Scientist: The target is a DUF2141 domain-containing protein from Carboxylicivirga.

Target sequence: METVILSAKNRNEYVELTTGVKLVTIEVSRQNCKDVLLEVVDEQGQSKGKPLEKWLPQIKAKNIAGLRFMMNDFSTKPIEIKLTWK

Starting nanobody, numbered sequentially along the chain: DVQLVESGGGVVQPGGSLRLSCVASGYTFSKLAMGWYRQAPGKEREKVAHIYNEEFIAYADSAKGRFTISRDESKNTVYLQMNSLRPEDTAAYYCRAYVIRDDTEYWGQGTLVTVSS

This is the structural model for those sequences.
Amino acid sequence: METVILSAKNRNEYVELTTGVKLVTIEVSRQNCKDVLLEVVDEQGQSKGKPLEKWLPQIKAKNIAGLRFMMNDFSTKPIEIKLTWK
Amino acid sequence: DVQLVESGGGVVQPGGSLRLSCVASGYTFSKLAMGWYRQAPGKEREKVAHIYNEEFIAYADSAKGRFTISRDESKNTVYLQMNSLRPEDTAAYYCRAYVIRDDTEYWGQGTLVTVSS
Repeated sequence: METVILSAKNRNEYVELTTGVKLVTIEVSRQNCKDVLLEVVDEQGQSKGKPLEKWLPQIKAKNIAGLRFMMNDFSTKPIEIKLTWK
Repeated sequence: DVQLVESGGGVVQPGGSLRLSCVASGYTFSKLAMGWYRQAPGKEREKVAHIYNEEFIAYADSAKGRFTISRDESKNTVYLQMNSLRPEDTAAYYCRAYVIRDDTEYWGQGTLVTVSS
């Protein structure tokens, strides 16, 4: 499990995953999901970005190398995102 | 490095409209989080609008309902459509590109908007 905290002072986080990840489970308050962009990065370095709510509750893909989070420029409240993967 | 060139500023009467453009180069445009900021004389630079894609757009309260940010991937261009302009919208408007992967921002040199009778 890993916890990502985004805030006014830390608007961007990258979580590098272990090799061979095919499933990421995401826990976050639904009211905060629209303020966060999540880019899912594959093992070839290609990425796809959508609002976090569009990825919930799980990301399933052939290969997932990393997760890149960005809080929108106008949001000020901290957002906590809990991640588990396999 | 990302290069940003703004255009479309000018002088307009209250209630008028302007469309700002910002052409980006030097990076994959679809991976840039784009925004517009402004700075009036004697004031701090402030956020106006932000776009990553059609699903991730945000506005300052002062811009909501009057300004629309958009992007055209085929032209590597971000736009700010400004309607119902007021004298308090007078400012230099700056294009910002943010490279999320690198946590790095780039700025244009600005385009001047003057709203007066």

Colleague: All structures and binding effects here are computed predictions, not measurements.

Scientist: The first candidate changes the binder's lysine 31 to threonine, phenylalanine 56 to serine and arginine 101 to lysine. Lys31 hydrogen-bonds to target Ser47, Phe56 rests on a patch including Leu37 and Met70, and Arg101 meets Arg68. Does this reduce affinity?

Colleague: Yes, predicted affinity falls sharply, and no reliable pose emerges. Losing the buried ring is a plausible cause, but the substitutions aren't separated.

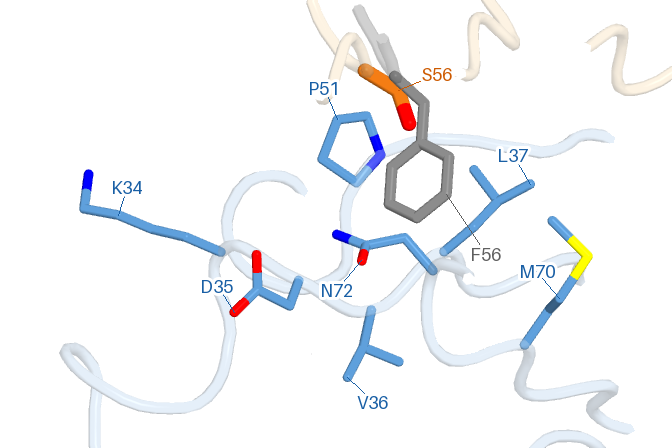
Phenylalanine 56 to serine near target Leu37 and Met70, with the old side chain gray, the new orange and target residues blue. These views use one predicted model apiece and draw its polar contacts as dashes; some don't hold up in repeat predictions, and the text doesn't count them.

Scientist: Glu55 touches target Pro51 and forms a salt bridge with Lys54. Would ordering glutamate 55 to tryptophan give me a better binder?

Colleague: No, a worse one is predicted, with uncertain placement. A bulky neutral ring cannot replace the charge pairing, which may explain it.

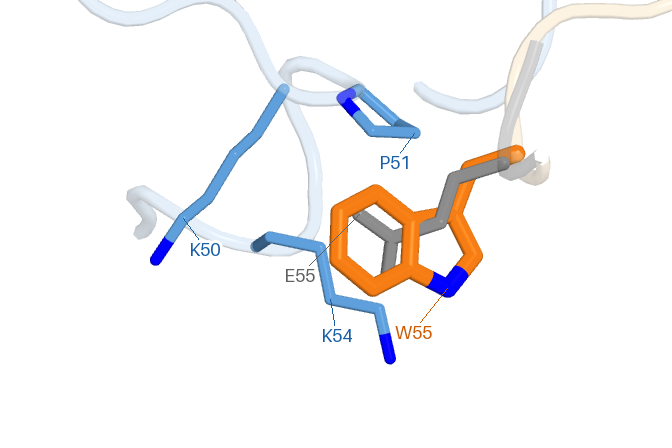
Glutamate 55 to tryptophan beside target Pro51 and Lys54.

Scientist: Tyr52 lies against target Leu37 and Gly49 and hydrogen-bonds to Glu39. Should tyrosine 52 to asparagine go into affinity maturation?

Colleague: No, it is predicted to undermine binding, and the pose is unresolved. Asparagine is probably too short and polar to cover that surface.

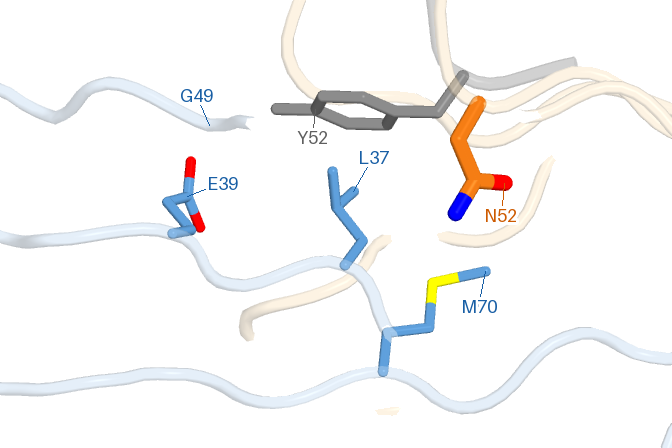
Tyrosine 52 to asparagine near target Leu37, Glu39 and Gly49.

Scientist: Lys31 bonds to both the backbone and side chain of target Ser47. Where does lysine 31 to arginine alone land against the baseline?

Colleague: Below it in the predictions, without a dependable pose. Positive charge apparently isn't enough; lysine's compact tip may suit Ser47 better.

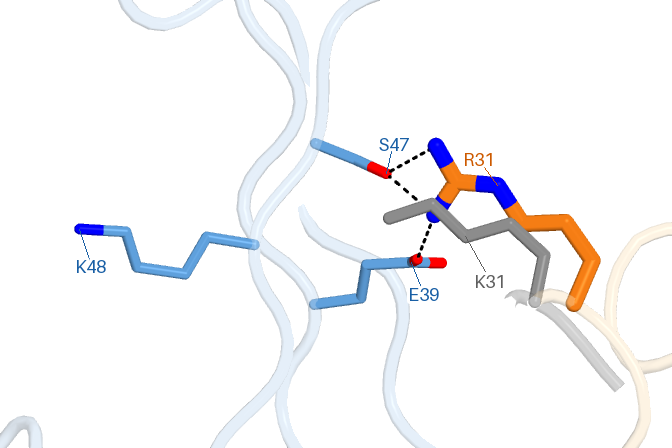
Lysine 31 to arginine near target Ser47 and Lys48.

Scientist: Ala58 touches target Phe74. What is the binding consequence of alanine 58 to phenylalanine?

Colleague: Greatly enhanced binding is predicted, making this the baseline. The ring reaches target Asn72 as well as Phe74, probably filling space that alanine leaves open. Binder Lys47 also moves away from the like-charged target Arg11, though it loses a backbone bond to Asp73.

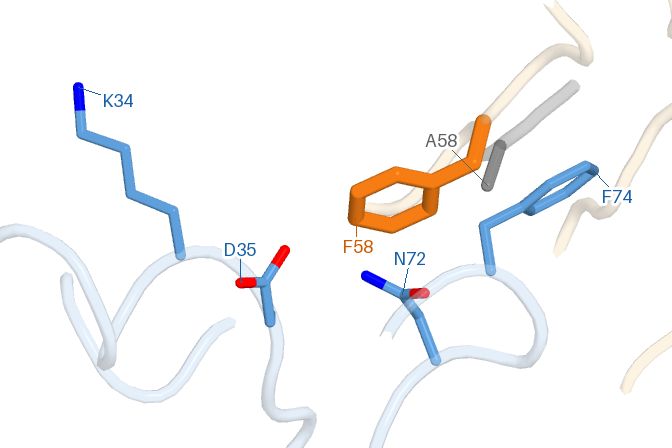
Alanine 58 to phenylalanine beside target Asn72 and Phe74.

Scientist: Phe56 covers its patch around target Leu37, while Ile100 touches Glu39, Arg68 and Met70 and bonds through its backbone to Asn12. Which way does binding move with phenylalanine 56 to glutamine plus isoleucine 100 to tryptophan?

Colleague: Steeply downward in the model, with no clear binding arrangement. Glutamine may cover the hydrophobic patch poorly, or tryptophan may crowd its neighbors.

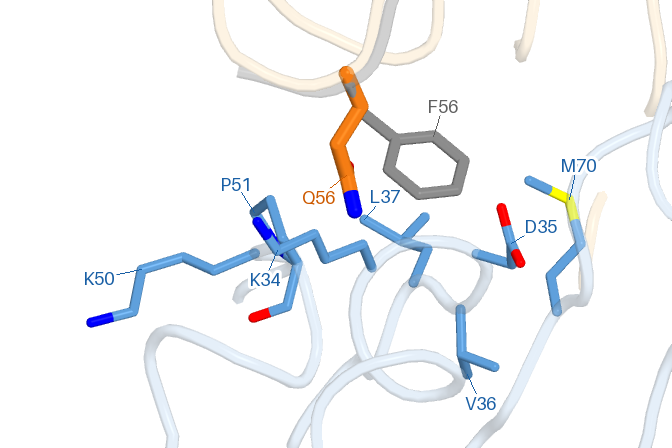
Phenylalanine 56 to glutamine, overlaid on the earlier pose, near target Leu37 and Met70.

Scientist: Next come alanine 33 to leucine, tyrosine 52 to phenylalanine and phenylalanine 56 to tryptophan. Ala33 grazes target Met70, Tyr52 bonds to Glu39, and Phe56 occupies the same patch. Do they reduce affinity?

Colleague: No, they raise predicted affinity greatly, and all three join the baseline. Trp56 adds contact with target Met71 and a hydrogen bond to the Lys34 backbone. Phe52 gives up the Glu39 bond but still covers Leu37 and Gly49, while Leu33 only grazes Met70. Tryptophan's larger ring and hydrogen-bond donor offer an explanation, though its share isn't isolated.

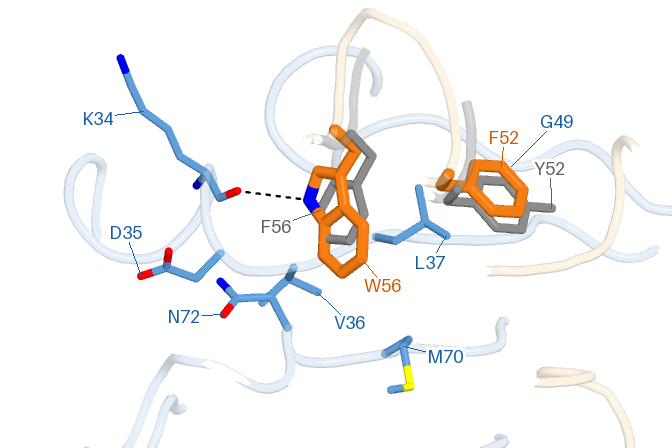
Phenylalanine 56 to tryptophan and tyrosine 52 to phenylalanine near target Lys34, Leu37 and Met70.

Scientist: His50 now bonds to the backbone of target Asp73, Phe58 lies on Asn72 and Phe74, and Tyr98 bonds to Asn12 and touches Met70. Would histidine 50 to glutamate, phenylalanine 58 to serine and tyrosine 98 to glutamine make a better binder?

Colleague: No, a much worse one is expected, and it finds no convincing pose. Three rings disappear together, and glutamate could repel target Asp73.

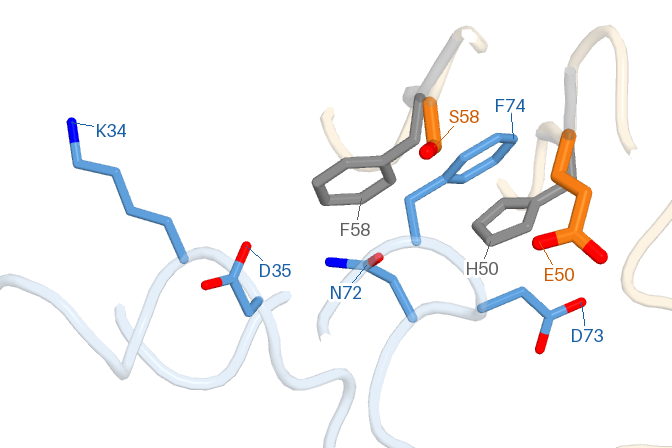
Histidine 50 to glutamate and phenylalanine 58 to serine, overlaid on the earlier pose, near target Asp73 and Phe74.

Scientist: With Phe58 on target Phe74 and Ile100 on Arg68 and Met70, should phenylalanine 58 to glutamine and isoleucine 100 to tyrosine go into maturation?

Colleague: No, they are predicted to undermine binding badly. Tyr100 gains a bond to target Glu39 and Gln58 keeps the same neighbors, but binder Tyr37 and His50 lose their bonds to target Asp73. The new bond may not repay that disturbance.

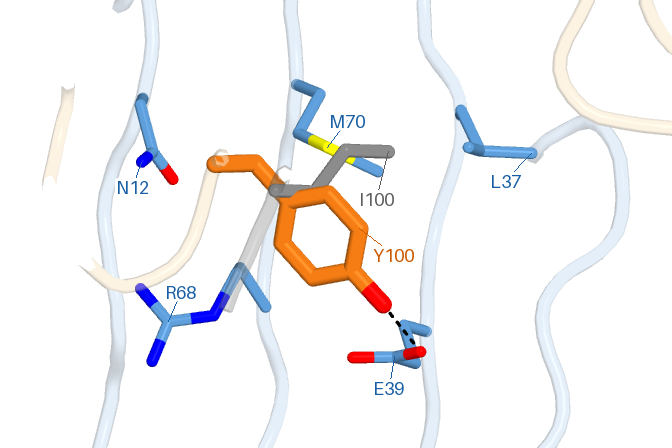
Isoleucine 100 to tyrosine near target Glu39, Arg68 and Met70.

Scientist: Glu55 pairs with target Lys54, Arg96 pairs with Asp73, and Asp103 brushes Asn12. Where do glutamate 55 to aspartate, arginine 96 to asparagine and aspartate 103 to lysine land together?

Colleague: Roughly on par in the predictions, so the baseline stays. Asp55 keeps its salt bridge, Asn96 loses steady contact, and Lys103 bonds to the backbone of target Asn12. Gain and loss may cancel.

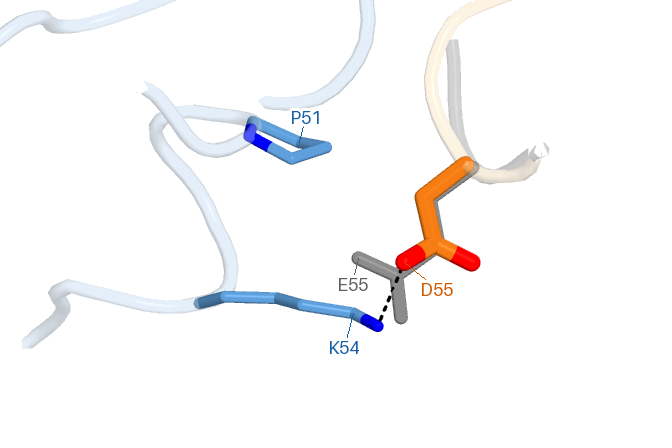
Glutamate 55 to aspartate beside target Pro51 and Lys54.

Scientist: Phe52 covers target Leu37 and Gly49, and Arg101 just reaches Arg68. What follows from phenylalanine 52 to serine with arginine 101 to glutamine?

Colleague: Greatly reduced predicted binding, with no settled pose. Together with the asparagine result, this suggests position 52 needs a ring, although Gln101 may contribute.

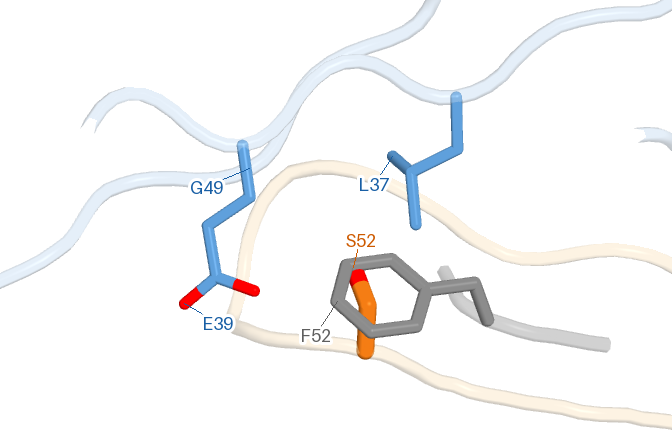
Phenylalanine 52 to serine near target Leu37 and Gly49.

Scientist: Val99 has no lasting target contact, and Asp103 brushes target Asn12. Which way does binding move with valine 99 to alanine and aspartate 103 to lysine?

Colleague: Upward in the model, so both enter the baseline. Lys103 again lies against target Asn12 and donates a hydrogen bond to its backbone, which aspartate's charged side chain cannot do. Ala99 stays out of contact, but could affect the CDR3 loop's shape.

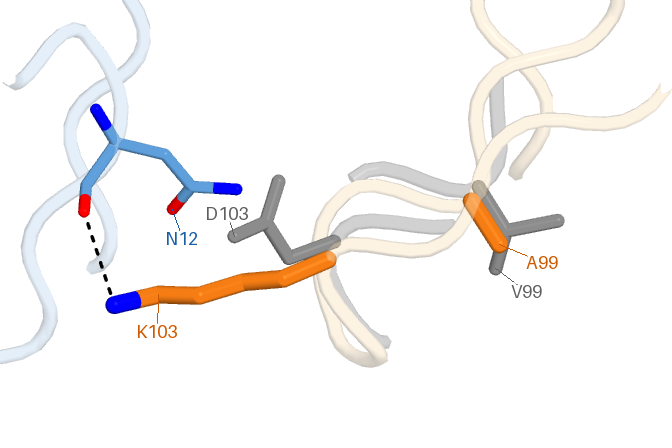
Aspartate 103 to lysine and valine 99 to alanine, with target Asn12.

Scientist: Tyr98 bonds to target Asn12 and touches Met70. Does tyrosine 98 to tryptophan reduce affinity?

Colleague: Yes, substantially, by prediction. Trp98 keeps both partners, but binder Ile100 loses its backbone bond to target Asn12. The wider ring may displace the loop, and a new salt bridge from binder Lys31 to target Glu39 doesn't compensate.

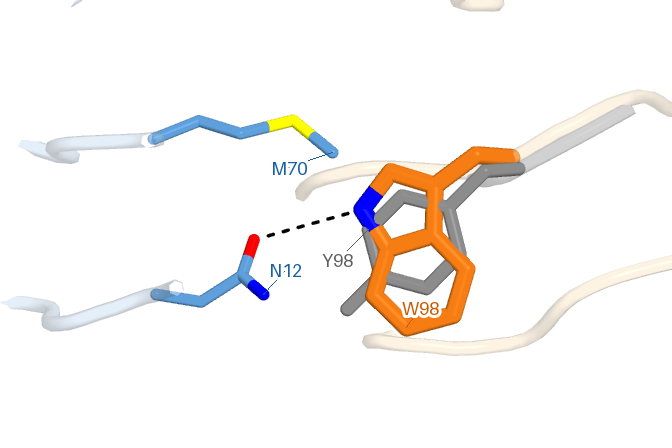
Tyrosine 98 to tryptophan beside target Asn12 and Met70.

Scientist: Phe52 covers target Leu37 and Gly49, Glu55 pairs with Lys54, and Phe58 meets Asn72 and Phe74. Would phenylalanine 52 to tyrosine, glutamate 55 to glutamine and phenylalanine 58 to leucine give a better binder?

Colleague: No, a far worse one is predicted. Tyr52 regains target Glu39 but leaves Gly49, and Gln55 loses the salt bridge. Leu58 keeps its neighbors, yet binder His50 loses target Asp73 and binder Trp56 loses target Met71. Any of these could matter.

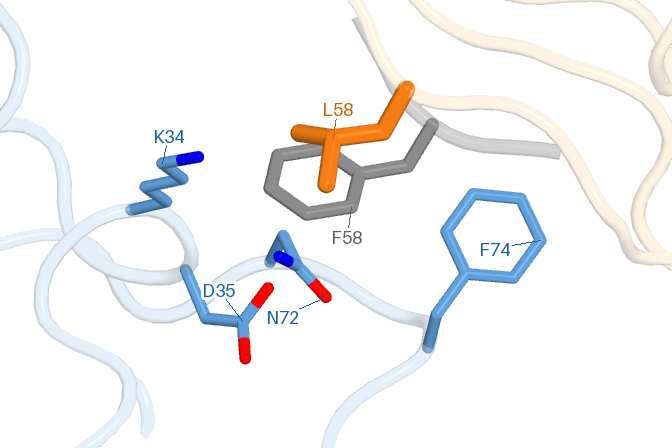
Phenylalanine 58 to leucine near target Asn72 and Phe74.

Scientist: Leu33 grazes target Met70, Arg101 touches Arg68, and Lys103 bonds to Asn12. Should leucine 33 to phenylalanine, arginine 101 to tyrosine and lysine 103 to asparagine go into maturation?

Colleague: No, predicted binding suffers heavily. Phe33 reaches target Asp73 and Tyr101 bonds to Glu39, but Asn103 only skims Asn10 and Asn12. Binder Tyr37 and His50 lose their bonds to target Asp73, and the salt bridge to Lys54 breaks, suggesting a shifted interface.

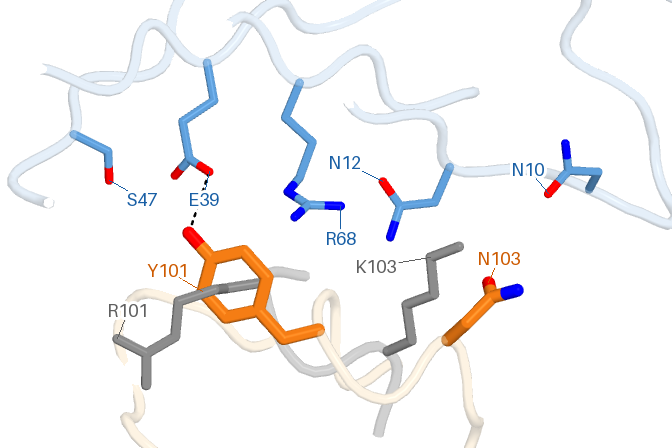
Arginine 101 to tyrosine and lysine 103 to asparagine near target Asn12, Glu39 and Arg68.

Scientist: Lys31 still bonds to target Ser47. Where does lysine 31 to glutamine land?

Colleague: Below the baseline, as modelled. Gln31 makes no stable contact, although binder Arg101 picks up target Ser47. Since arginine also fares worse at 31, lysine's particular reach and tip seem to matter.

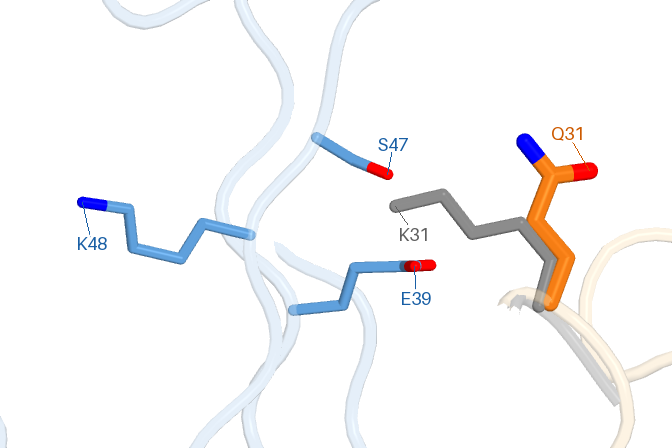
Lysine 31 to glutamine near target Ser47 and Lys48.

Scientist: Phe52 sits on target Leu37 and Gly49, Arg96 pairs with Asp73, and Tyr98 bonds to Asn12. What follows from phenylalanine 52 to tyrosine, arginine 96 to lysine and tyrosine 98 to aspartate?

Colleague: Strongly reduced predicted binding. Tyr52 again trades target Gly49 for Glu39, and Lys96 keeps the salt bridge. Asp98 loses the Asn12 bond and sits near the like-charged target Asp73, a plausible but unisolated cause.

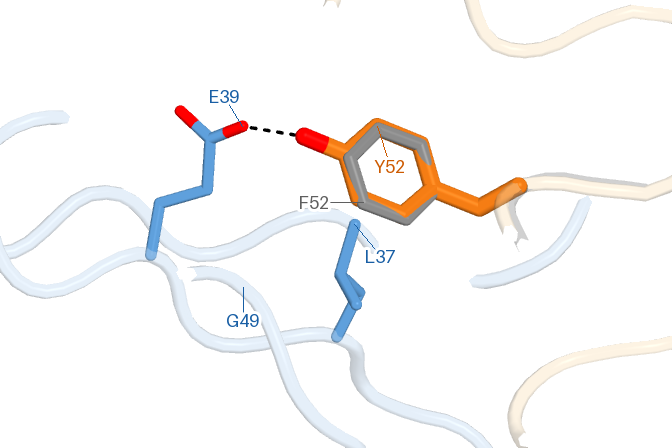
Phenylalanine 52 to tyrosine near target Leu37, Glu39 and Gly49.

Scientist: Phe58 rests on target Asn72 and Phe74. Which way does binding move with phenylalanine 58 to leucine alone?

Colleague: Far downward in the predictions. Leucine touches the same residues, but again binder His50 loses target Asp73 and binder Trp56 loses target Met71. The flat ring probably supports its neighbors in a way that a branched hydrophobic chain cannot.

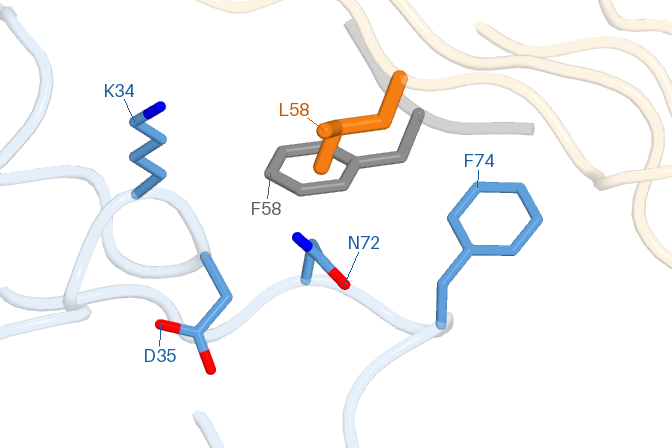
Phenylalanine 58 to leucine beside target Asn72 and Phe74.

Scientist: Which design is best overall?

Colleague: The baseline carrying Leu33, Phe52, Trp56, Phe58, Ala99 and Lys103. It is predicted to bind far better than the start, with a confidently modelled interface.

Final sequence: DVQLVESGGGVVQPGGSLRLSCVASGYTFSKLLMGWYRQAPGKEREKVAHIFNEEWIFYADSAKGRFTISRDESKNTVYLQMNSLRPEDTAAYYCRAYAIRDKTEYWGQGTLVTVSS

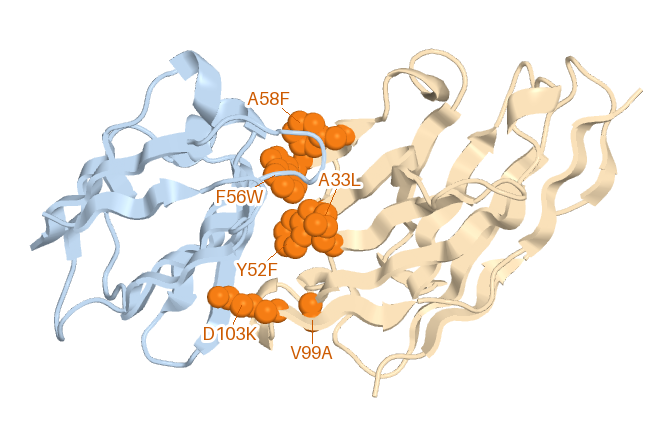
The final complex, with the target pale blue, the binder pale orange and changed side chains as orange spheres.

Scientist: What does this target want from a binder?

Colleague: The predictions favor an aromatic core in CDR2: Phe52 over target Leu37 and Gly49, Trp56 across the Leu37 and Met70 patch, and Phe58 against Asn72 and Phe74. Position 58 has the clearest individual support.

Around that core, they favor Lys31 for target Ser47 and an acid at 55 for Lys54. Binder Tyr37, His50 and Arg96 hold target Asp73, while Tyr98, the Ile100 backbone and Lys103 hold target Asn12.

They disfavor small or polar replacements for the core rings, extra bulk at 98, and probably acids near target Asp73. New bonds to target Glu39 repeatedly appear in poorer candidates, so an added contact is no reason to sacrifice the existing fit.